The target was the antitoxin YobK from Planctomycetia.

Target sequence: MHSHIDAFPDKQCGAGANDDDIASAETALGIQFPESYRSFLRKVGWGEFSYELLYGLGMDTPDPLGLVRNTLSERHEASPPLPLHFLPVMNDGAGNNYCLDTSRLVSGECPVVFWDHEQGNNQTPDVEAESFDLWLIELLEELLQG

Starting antibody Fv, numbered sequentially along each chain: VH: EVQLQESGPSLVKPSQTLSLTCSVTGDSISRGSSSWIRKFPGNKLEYMGYILSKGKTYYHPSLKSRISITRDTSKNQYYLQLNSVTTEDTATYYCARGRMEYWGQGTSVTVSS VL: DIVLTQSPATLSVTPGDSVSLSCRASQSVFLYLHWYQQKSHESPRLLIKYASIRASGIPSRFSGSGSGTDFTLSINSVETEDFGMYFCQQSNRFPLTFGGGTKLEIK

Co-folded model of the target and the binder:
């Protein structure tokens, strides 16, 4: 994951989040983050890779990319409301979110799922990847295939 | 550099099917969303729909019965098909990608007898 | 559908003036509000994404602000190349919708 981030040419990233920022976000959201996402947050905090925008943490995070603010907005302002155990990390540009399903945390990792705002509360979200790091690696590799 | 180019007929008769192609260079359509937008006379923009990386489609409710968005990842092209057109479908049609940061130049389509 | 209402419909200014364009949403779009410029015979050009982030290559005289239902595009010291149509667009809920536009024209 880290080497893919470092090698990506057309990016803007943060300076990283410290452990206190991460712990405060976990407390505010009532979610335990998977280890690969914590590693991303420590390394860069947030990122824009080509046209894709990942939510994150850190003092330099642009307001639209704030992880906590976006998660709370999806929980409280969206219809259907985001489940409390989903952590959105990237929107699709049309009201859907790629989320970490923290209810399935196993050995410090959980799958990335697609939350479809048009499928209602009882949807069975598609699994996009087995973990955040695998999902991000695939994302970055696909962006470079252009 | 990401570039998009619309192609297709400029004139379509009422009740026929409008078919447009978006050819993409500098980006792979196997990832992200691929959109179609149209601009009516009078500068009204309408978002018609999009297709996602795994092939799932989302269509404007008013078009849902007659629109189809498809793709061919081997050609790096995606397509608009609009059935049973009327004169009210006369518009400039745009393809867009990259969260609508990258747009084609647009193709003008007139629906007339 | 989320209706975006832009005002004014037309704004006549002299180069060097500073202006603000308004976009109001019929329900909250949070920060998922974007601004486009479209000149005659051109495709739309993304200016501002997510209320306040300038798109790549956009001059610093363009800025955006707002959240929820009320959004503003500001242009400090309008240049002659800035005249044209300006549209807001929301991506909070499908279908994605555009505002009716503001025409920025030379006085």
């Amino acid at each position: 994951m880290h080497s893919h981030i470092d090698a990506f040419p057309d990016k803007q990233c943060g300076a990283g989040a410290n452990d206190d920022d991460i712990a405060s976000a976990e407390t505010a959201l009532g979610i335990q983050f998977p280890e690969s996402y914590r590693s991303f947050l420590r390394k860069v905090g947030w990122g824009e890779f080509s046209y894709e925008l990942l939510y994150g943490l850190g003092m330099d995070t642009p307001d639209p990319l704030g992880l906590v603010r976006n998660t709370l907005s999806e929980r409280h302002e969206a219809s259907p409301p985001l489940p409390l155990h989903f952590l959105p990390v990237m929107n699709d540009g049309a009201g859907n979110n790629y989320c970490l399903d923290t209810s399935r945390l196993v050995s410090g990792e959980c799958p990335v799922v697609f939350w479809d705002h048009e499928q209602g509360n009882n949807q069975t979200p598609d699994v996009e990847a087995e973990s955040f790091d695998l999902w991000l690696i695939e994302l970055l590799e696909e962006l470079l295939q252009g | 550099e990401v570039q998009l180019q619309e192609s297709g007929p400029s004139l379509v008769k009422p009740s026929q099917t409008l078919s447009l192609t978006c050819s993409v260079t500098g980006d792979s359509i196997s990832r992200g969303s691929s959109s179609w937008i149209r601009k009516f006379p009078g500068n009204k923009l309408e978002y018609m729909g999009y297709i996602l990386s795994k092939g799932k489609t989302y269509y404007h409710p008013s078009l849902k019965s007659r629109i189809s968005i498809t793709r061919d990842t081997s050609k790096n092209q995606y397509y608009l098909q609009l059935n049973s057109v009327t004169t009210e479908d006369t518009a400039t049609y745009y393809c867009a990608r990259g969260r609508m940061e990258y747009w084609g130049q647009g193709t003008s389509v007139t629906v007339s007898s | 559908d989320i209706v975006l209402t832009q005002s004014p419909a037309t704004l006549s200014v002299t180069p060097g003036d500073s202006v603000s364009l308004s976009c109001r949403a019929s329900q909250s779009v949070f920060l998922y509000l974007h601004w486009y410029q479209q000149k005659s015979h051109e495709s739309p050009r993304l200016l501002i994404k997510y209320a306040s982030i300038r798109a790549s290559g956009i001059p610093s005289r363009f800025s955006g602000s707002g959240s929820g239902t009320d959004f503003t595009l500001s242009i400090n010291s309008v240049e002659t190349e800035d005249f044209g149509m300006y549209f807001c667009q929301q991506s909070n809920r499908f279908p994605l919708t555009f505002g009716g536009g503001t025409k920025l024209e030379i006085k």

All complexes described here were modeled, and the binding outcomes drawn from them are predictions rather than measurements.

## Round 1: heavy Arg99

The first swap changed heavy arginine 99 to serine in CDR-H3. The arginine had formed a salt bridge with target Glu52, hydrogen-bonded to Asn91 and the Tyr51 backbone, and rested against Asp92. The swap was predicted to weaken binding. Serine only grazed the target, and heavy Arg97 lost its hydrogen bond to target Tyr51. The new side chain was probably too short to reach its polar neighbors.

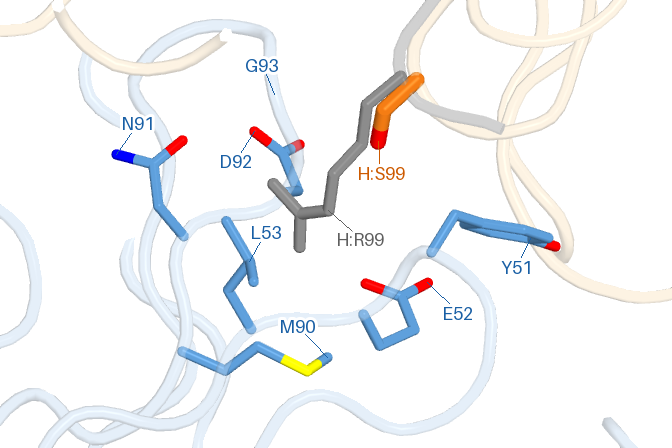
Heavy arginine 99 to serine near target Tyr51, Glu52 and Asn91, with the old side chain gray, the new one orange and target residues blue. Throughout, dashed lines are the polar contacts of just the one model drawn; some don't hold up in repeat predictions, and the text doesn't count them.

## Round 2: heavy Arg99

Changing heavy arginine 99 to histidine put the same contacts at stake. Predicted affinity rose, and this design became the incumbent. Histidine lay against target Tyr51 and Asp92 and hydrogen-bonded to Glu52, although light Tyr50 lost its bond to target Asn91. Unlike serine, the ring apparently filled the site while still engaging the glutamate.

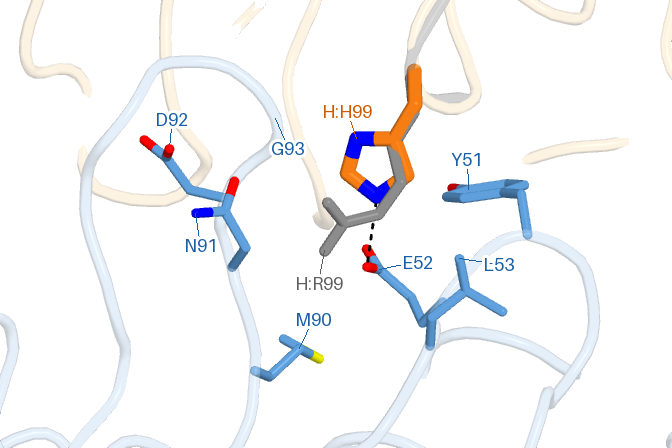
Heavy arginine 99 to histidine among target Tyr51, Glu52, Asn91 and Asp92.

## Round 3: light Tyr50

In CDR-L2, light tyrosine 50 to aspartate replaced a ring that had rested on target Leu53 and Pro64. The variant was predicted to bind far worse. It could not be placed reliably on the target, so its contacts were unknown, but a short, charged side chain would plausibly suit this nonpolar patch poorly.

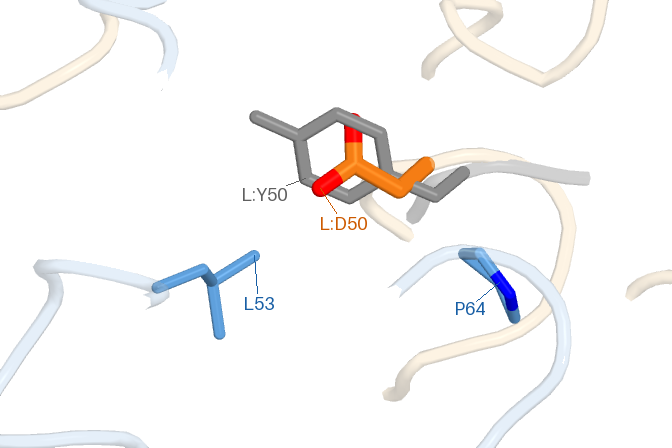
Light tyrosine 50 to aspartate beside target Leu53 and Pro64.

## Round 4: light Phe30

Light phenylalanine 30 to tryptophan enlarged a CDR-L1 ring that had lain along the target helix bearing Arg69, Asn70 and Ser73. Predicted affinity fell. Tryptophan kept Arg69 and Asn70 but lost Ser73, and light Phe94 exchanged a backbone hydrogen bond to target His117 for a packing contact. The smaller ring may have matched the helix surface better.

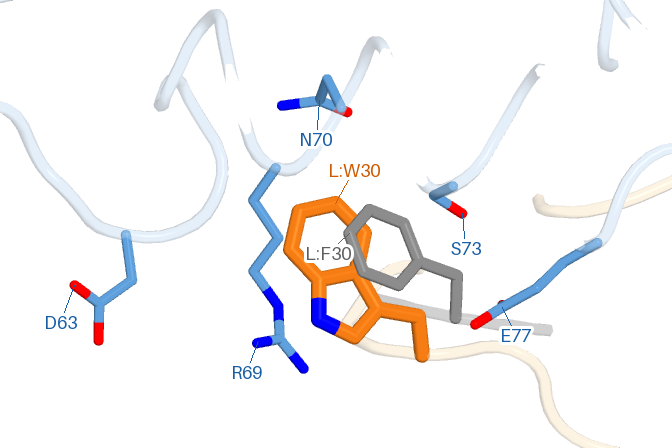
Light phenylalanine 30 to tryptophan with target Arg69, Asn70 and Ser73.

## Round 5: heavy Arg31

This round changed heavy arginine 31 to methionine in CDR-H1. In the incumbent, the arginine touched target Leu139 and formed a salt bridge with Glu142. The swap was predicted to be harmless but offered no gain, and was not retained. Methionine touched both residues, while heavy Ser30 gained a hydrogen bond to target Glu142 that perhaps offset the lost bridge.

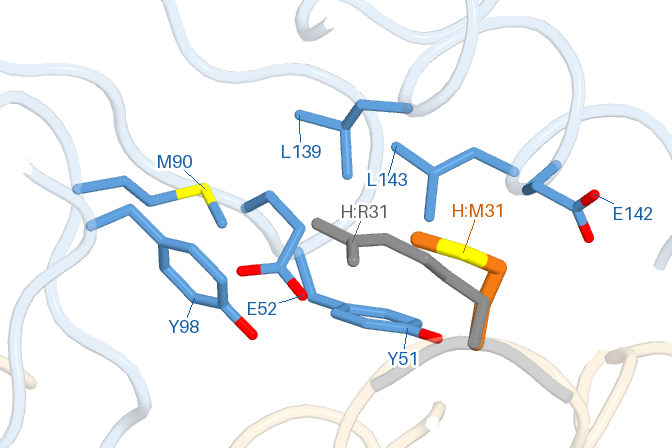
Heavy arginine 31 to methionine near target Leu139 and Glu142.

## Round 6: heavy Gly98

Heavy glycine 98 to leucine added a side chain at a CDR-H3 position that had only brushed target Tyr51. This was predicted to be harmful. Leucine pressed against the tyrosine, but heavy Asp27 and Arg97 lost their hydrogen bonds to it. The added bulk seemed to disturb more than it supplied.

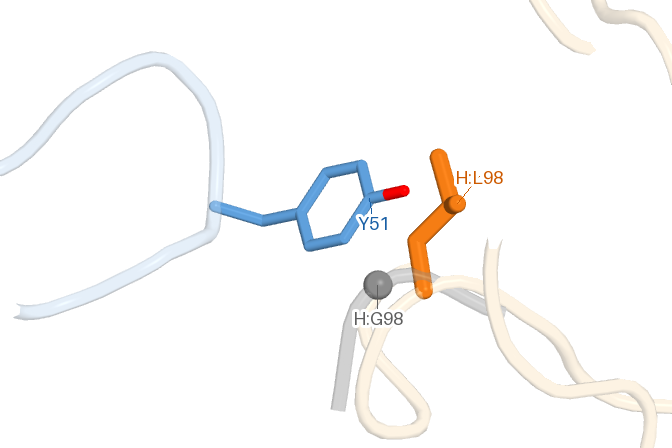
Heavy glycine 98 to leucine beside target Tyr51.

## Round 7: light Tyr32

Light tyrosine 32 to glycine removed a CDR-L1 side chain that had hydrogen-bonded to target Tyr55 and Asn70. Predicted affinity fell sharply. Glycine made no consistent contact with the target, suggesting that reaching this polar patch mattered; greater loop flexibility may have added to the cost.

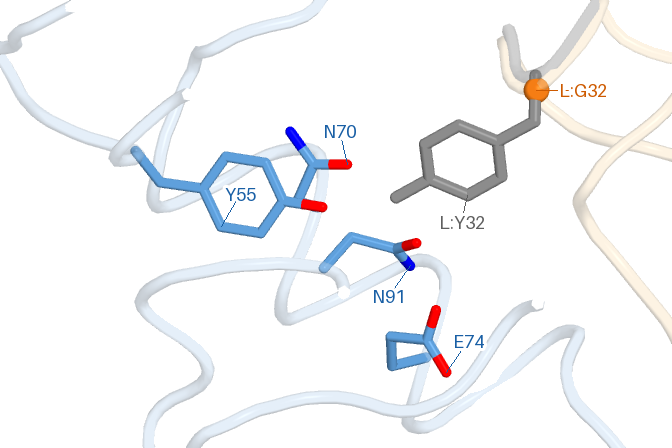
Light tyrosine 32 to glycine with target Tyr55, Asn70 and Glu74.

## Round 8: light Tyr32

Light tyrosine 32 to leucine replaced the same partner of target Tyr55 and Asn70 with a branched hydrocarbon. The swap was predicted to weaken binding greatly. No dependable binding geometry emerged, leaving no contacts to interpret. Leucine cannot hydrogen-bond through its side chain, so nonpolar bulk was presumably insufficient here.

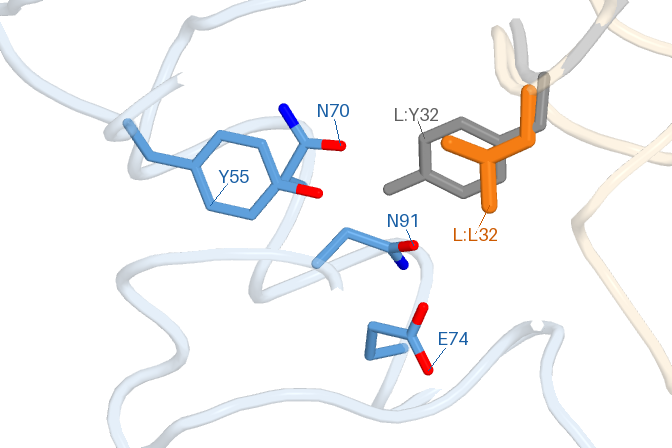
Light tyrosine 32 to leucine near target Tyr55, Asn70 and Glu74.

## Round 9: heavy Ser28

Heavy serine 28 to asparagine altered a CDR-H1 residue that had skimmed Gln145 and Gly146 at the end of the target chain. Predicted affinity stayed about level, and the incumbent stood. Asparagine settled against target Gln145, a peripheral contact that probably contributed little.

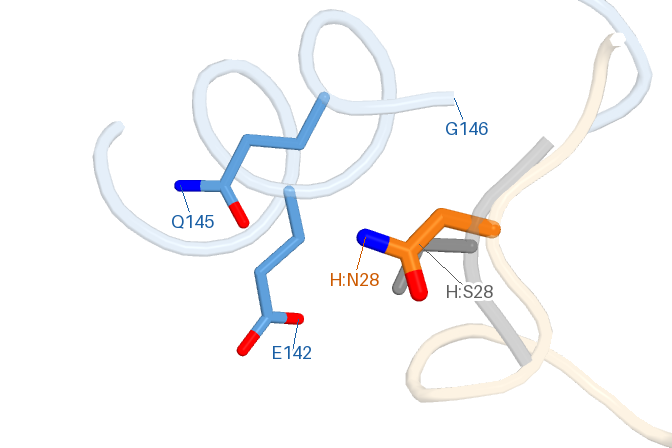
Heavy serine 28 to asparagine near target Glu142, Gln145 and Gly146.

## Round 10: heavy Lys56

In CDR-H2, heavy lysine 56 to arginine kept the charge of a residue that had formed a salt bridge with target Asp116. The swap was predicted to strengthen binding and joined heavy His99 in the incumbent. Arginine bridged target Asp126 as well as Asp116, probably because its broad guanidinium group could span neighboring carboxylates. Elsewhere, heavy His99 gained a hydrogen bond to the target Gly93 backbone, and light Tyr32 traded its bond with target Tyr55 for one with Glu74.

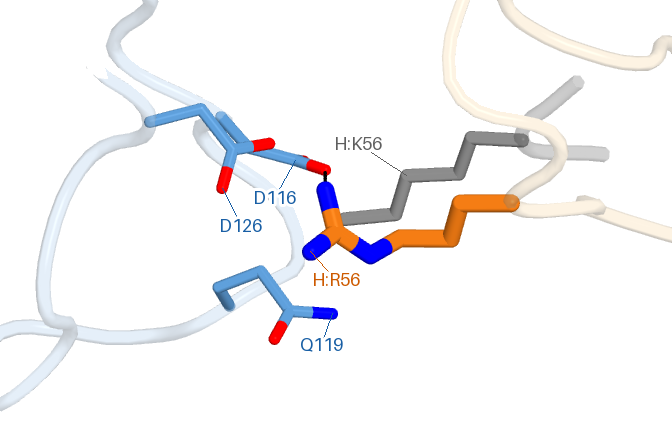
Heavy lysine 56 to arginine with target Asp116, Gln119 and Asp126.

## Round 11: light Tyr32

Light tyrosine 32 to lysine replaced a side chain that now hydrogen-bonded to target Asn70 and Glu74. This design was predicted to bind better and became the incumbent. Lysine formed a salt bridge with target Glu74. Although glycine and leucine had been tried in an earlier incumbent, the series suggested that this position needed length and a polar tip more than an aromatic ring.

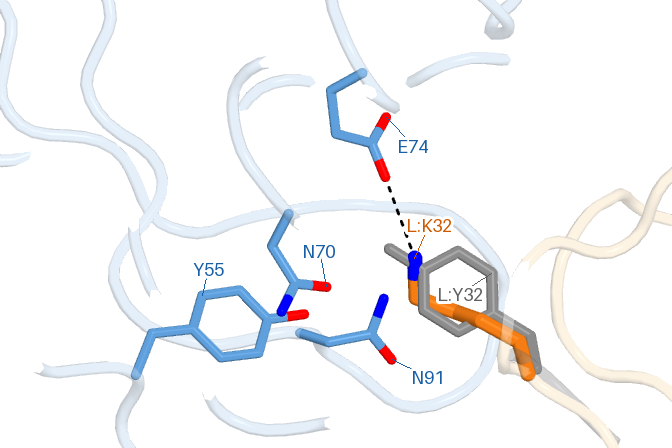
Light tyrosine 32 to lysine beside target Asn70 and Glu74.

## Round 12: heavy Ser28

Heavy serine 28 to asparagine recurred in the updated incumbent, where serine made only glancing contact with target Gly146. The swap was predicted to be neutral, and serine stayed. Asparagine likewise scarcely reached that glycine, consistent with a position on the rim of the interface.

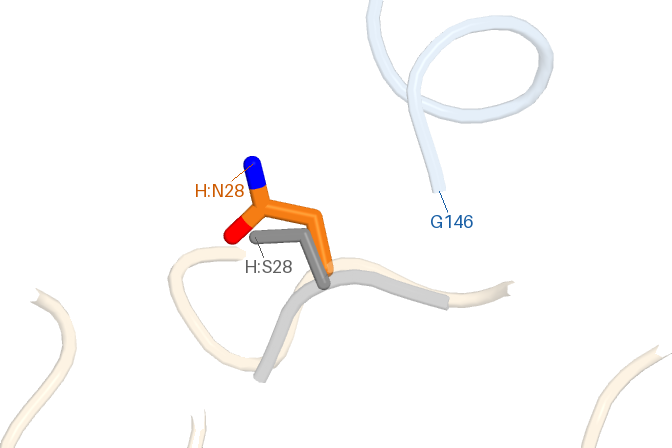
Heavy serine 28 to asparagine beside target Gly146.

## Round 13: heavy Tyr58

Heavy tyrosine 58 to phenylalanine removed the hydroxyl from a CDR-H2 residue that had hydrogen-bonded to target Asp116 and lain against it and Glu118. The variant was predicted to bind worse. Phenylalanine touched target Phe114 and Asp116 but lost the hydrogen bond and the Glu118 contact. The hydroxyl probably suited this acidic loop, although hydrogen bonds were also gained and lost elsewhere.

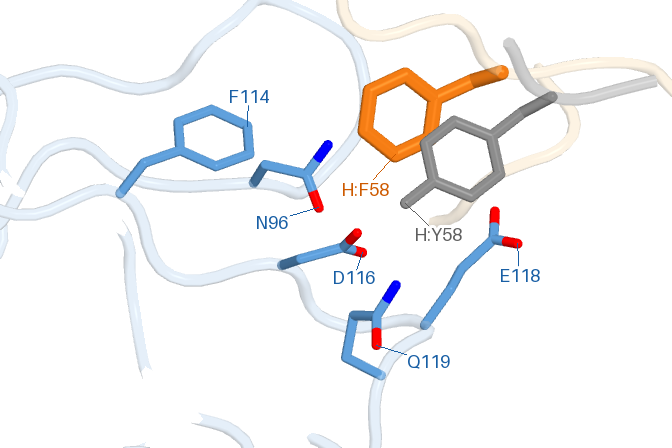
Heavy tyrosine 58 to phenylalanine among target Phe114, Asp116 and Glu118.

## Round 14: heavy Gly98

Heavy glycine 98 to histidine placed a polar ring where glycine had hardly met target Tyr51. The swap was predicted to be very harmful. Histidine contacted the tyrosine and hydrogen-bonded to it, but heavy Asp27 and His99 both lost their hold on that residue. As with leucine, the new contact appeared to displace more valuable ones.

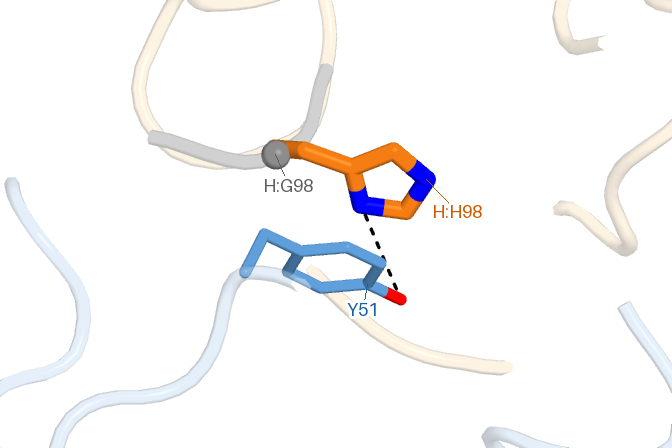
Heavy glycine 98 to histidine next to target Tyr51.

## Round 15: light Leu96

In CDR-L3, light leucine 96 to proline changed a residue that had sat against target Ala94. Predicted affinity was essentially unchanged, so leucine remained. Proline preserved the contact, suggesting that either nonpolar residue could serve. Other shifts may have canceled out: heavy Tyr50 gained a hydrogen bond to target Asp92, for example, while heavy Arg56 lost its bridge to target Asp116.

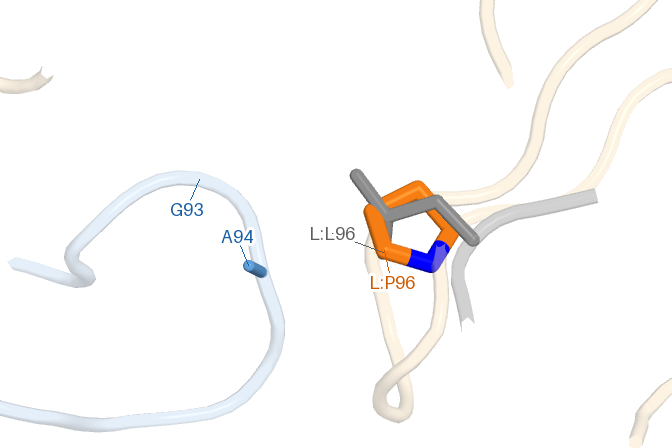
Light leucine 96 to proline near target Gly93 and Ala94.

## Round 16: heavy Gly98

Heavy glycine 98 to methionine introduced a flexible side chain at the position that grazed target Tyr51. It was predicted to weaken binding, and the incumbent was kept. Methionine lay against the tyrosine, while heavy Asp27 and Tyr102 lost contact with it. Every replacement of this glycine had cost the hydrogen bond between heavy Asp27 and target Tyr51, pointing to crowding as a shared cause.

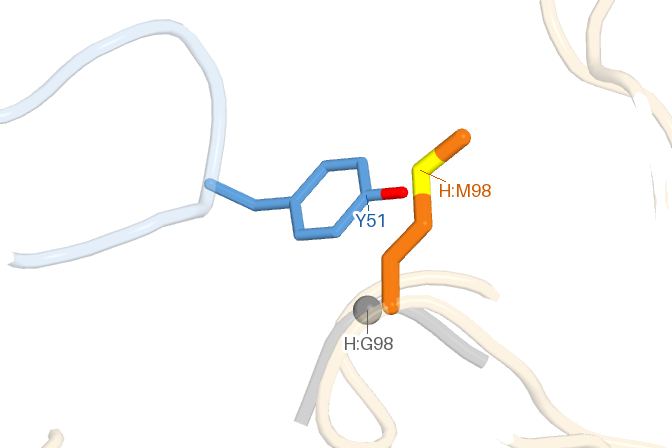
Heavy glycine 98 to methionine with target Tyr51.

## The resulting design

The best design carried heavy arginine 99 to histidine, heavy lysine 56 to arginine and light tyrosine 32 to lysine. It was predicted to bind far better than the starting antibody, and its interface was modeled with confidence.

Final sequence: VH: EVQLQESGPSLVKPSQTLSLTCSVTGDSISRGSSSWIRKFPGNKLEYMGYILSKGRTYYHPSLKSRISITRDTSKNQYYLQLNSVTTEDTATYYCARGHMEYWGQGTSVTVSS VL: DIVLTQSPATLSVTPGDSVSLSCRASQSVFLKLHWYQQKSHESPRLLIKYASIRASGIPSRFSGSGSGTDFTLSINSVETEDFGMYFCQQSNRFPLTFGGGTKLEIK

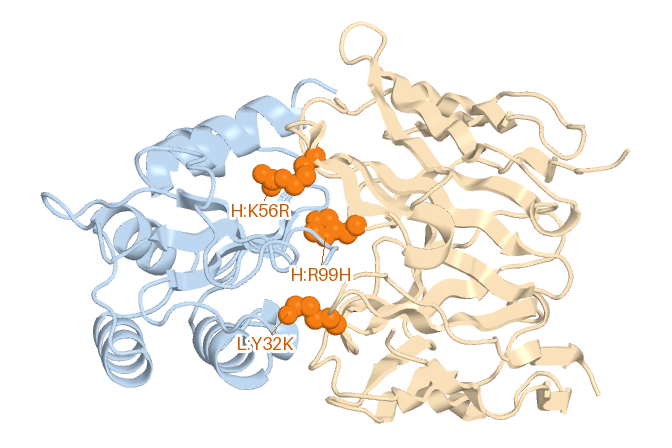
The whole final complex, with the target pale blue, the binder pale orange and side chains that differ from the start as orange spheres.

The predictions favored meeting the target's acidic residues with basic or hydrogen-bonding side chains of suitable reach. These were arginine at heavy 56 for target Asp116 and Asp126, tyrosine at heavy 58 for target Asp116, lysine at light 32 for target Glu74, and histidine at heavy 99 for target Glu52. They also favored keeping light Tyr50 on target Leu53 and Pro64, light Phe30 along the target helix at Arg69, and glycine at heavy 98, which appeared to leave room around target Tyr51. Heavy 28, heavy 31 and light 96 tolerated the swaps tried.

The changes to avoid, by the same predictions, were added bulk at heavy 98 or light 30, a short side chain at heavy 99, loss of the hydroxyl at heavy 58, an acid at light 50, and a missing or nonpolar side chain at light 32.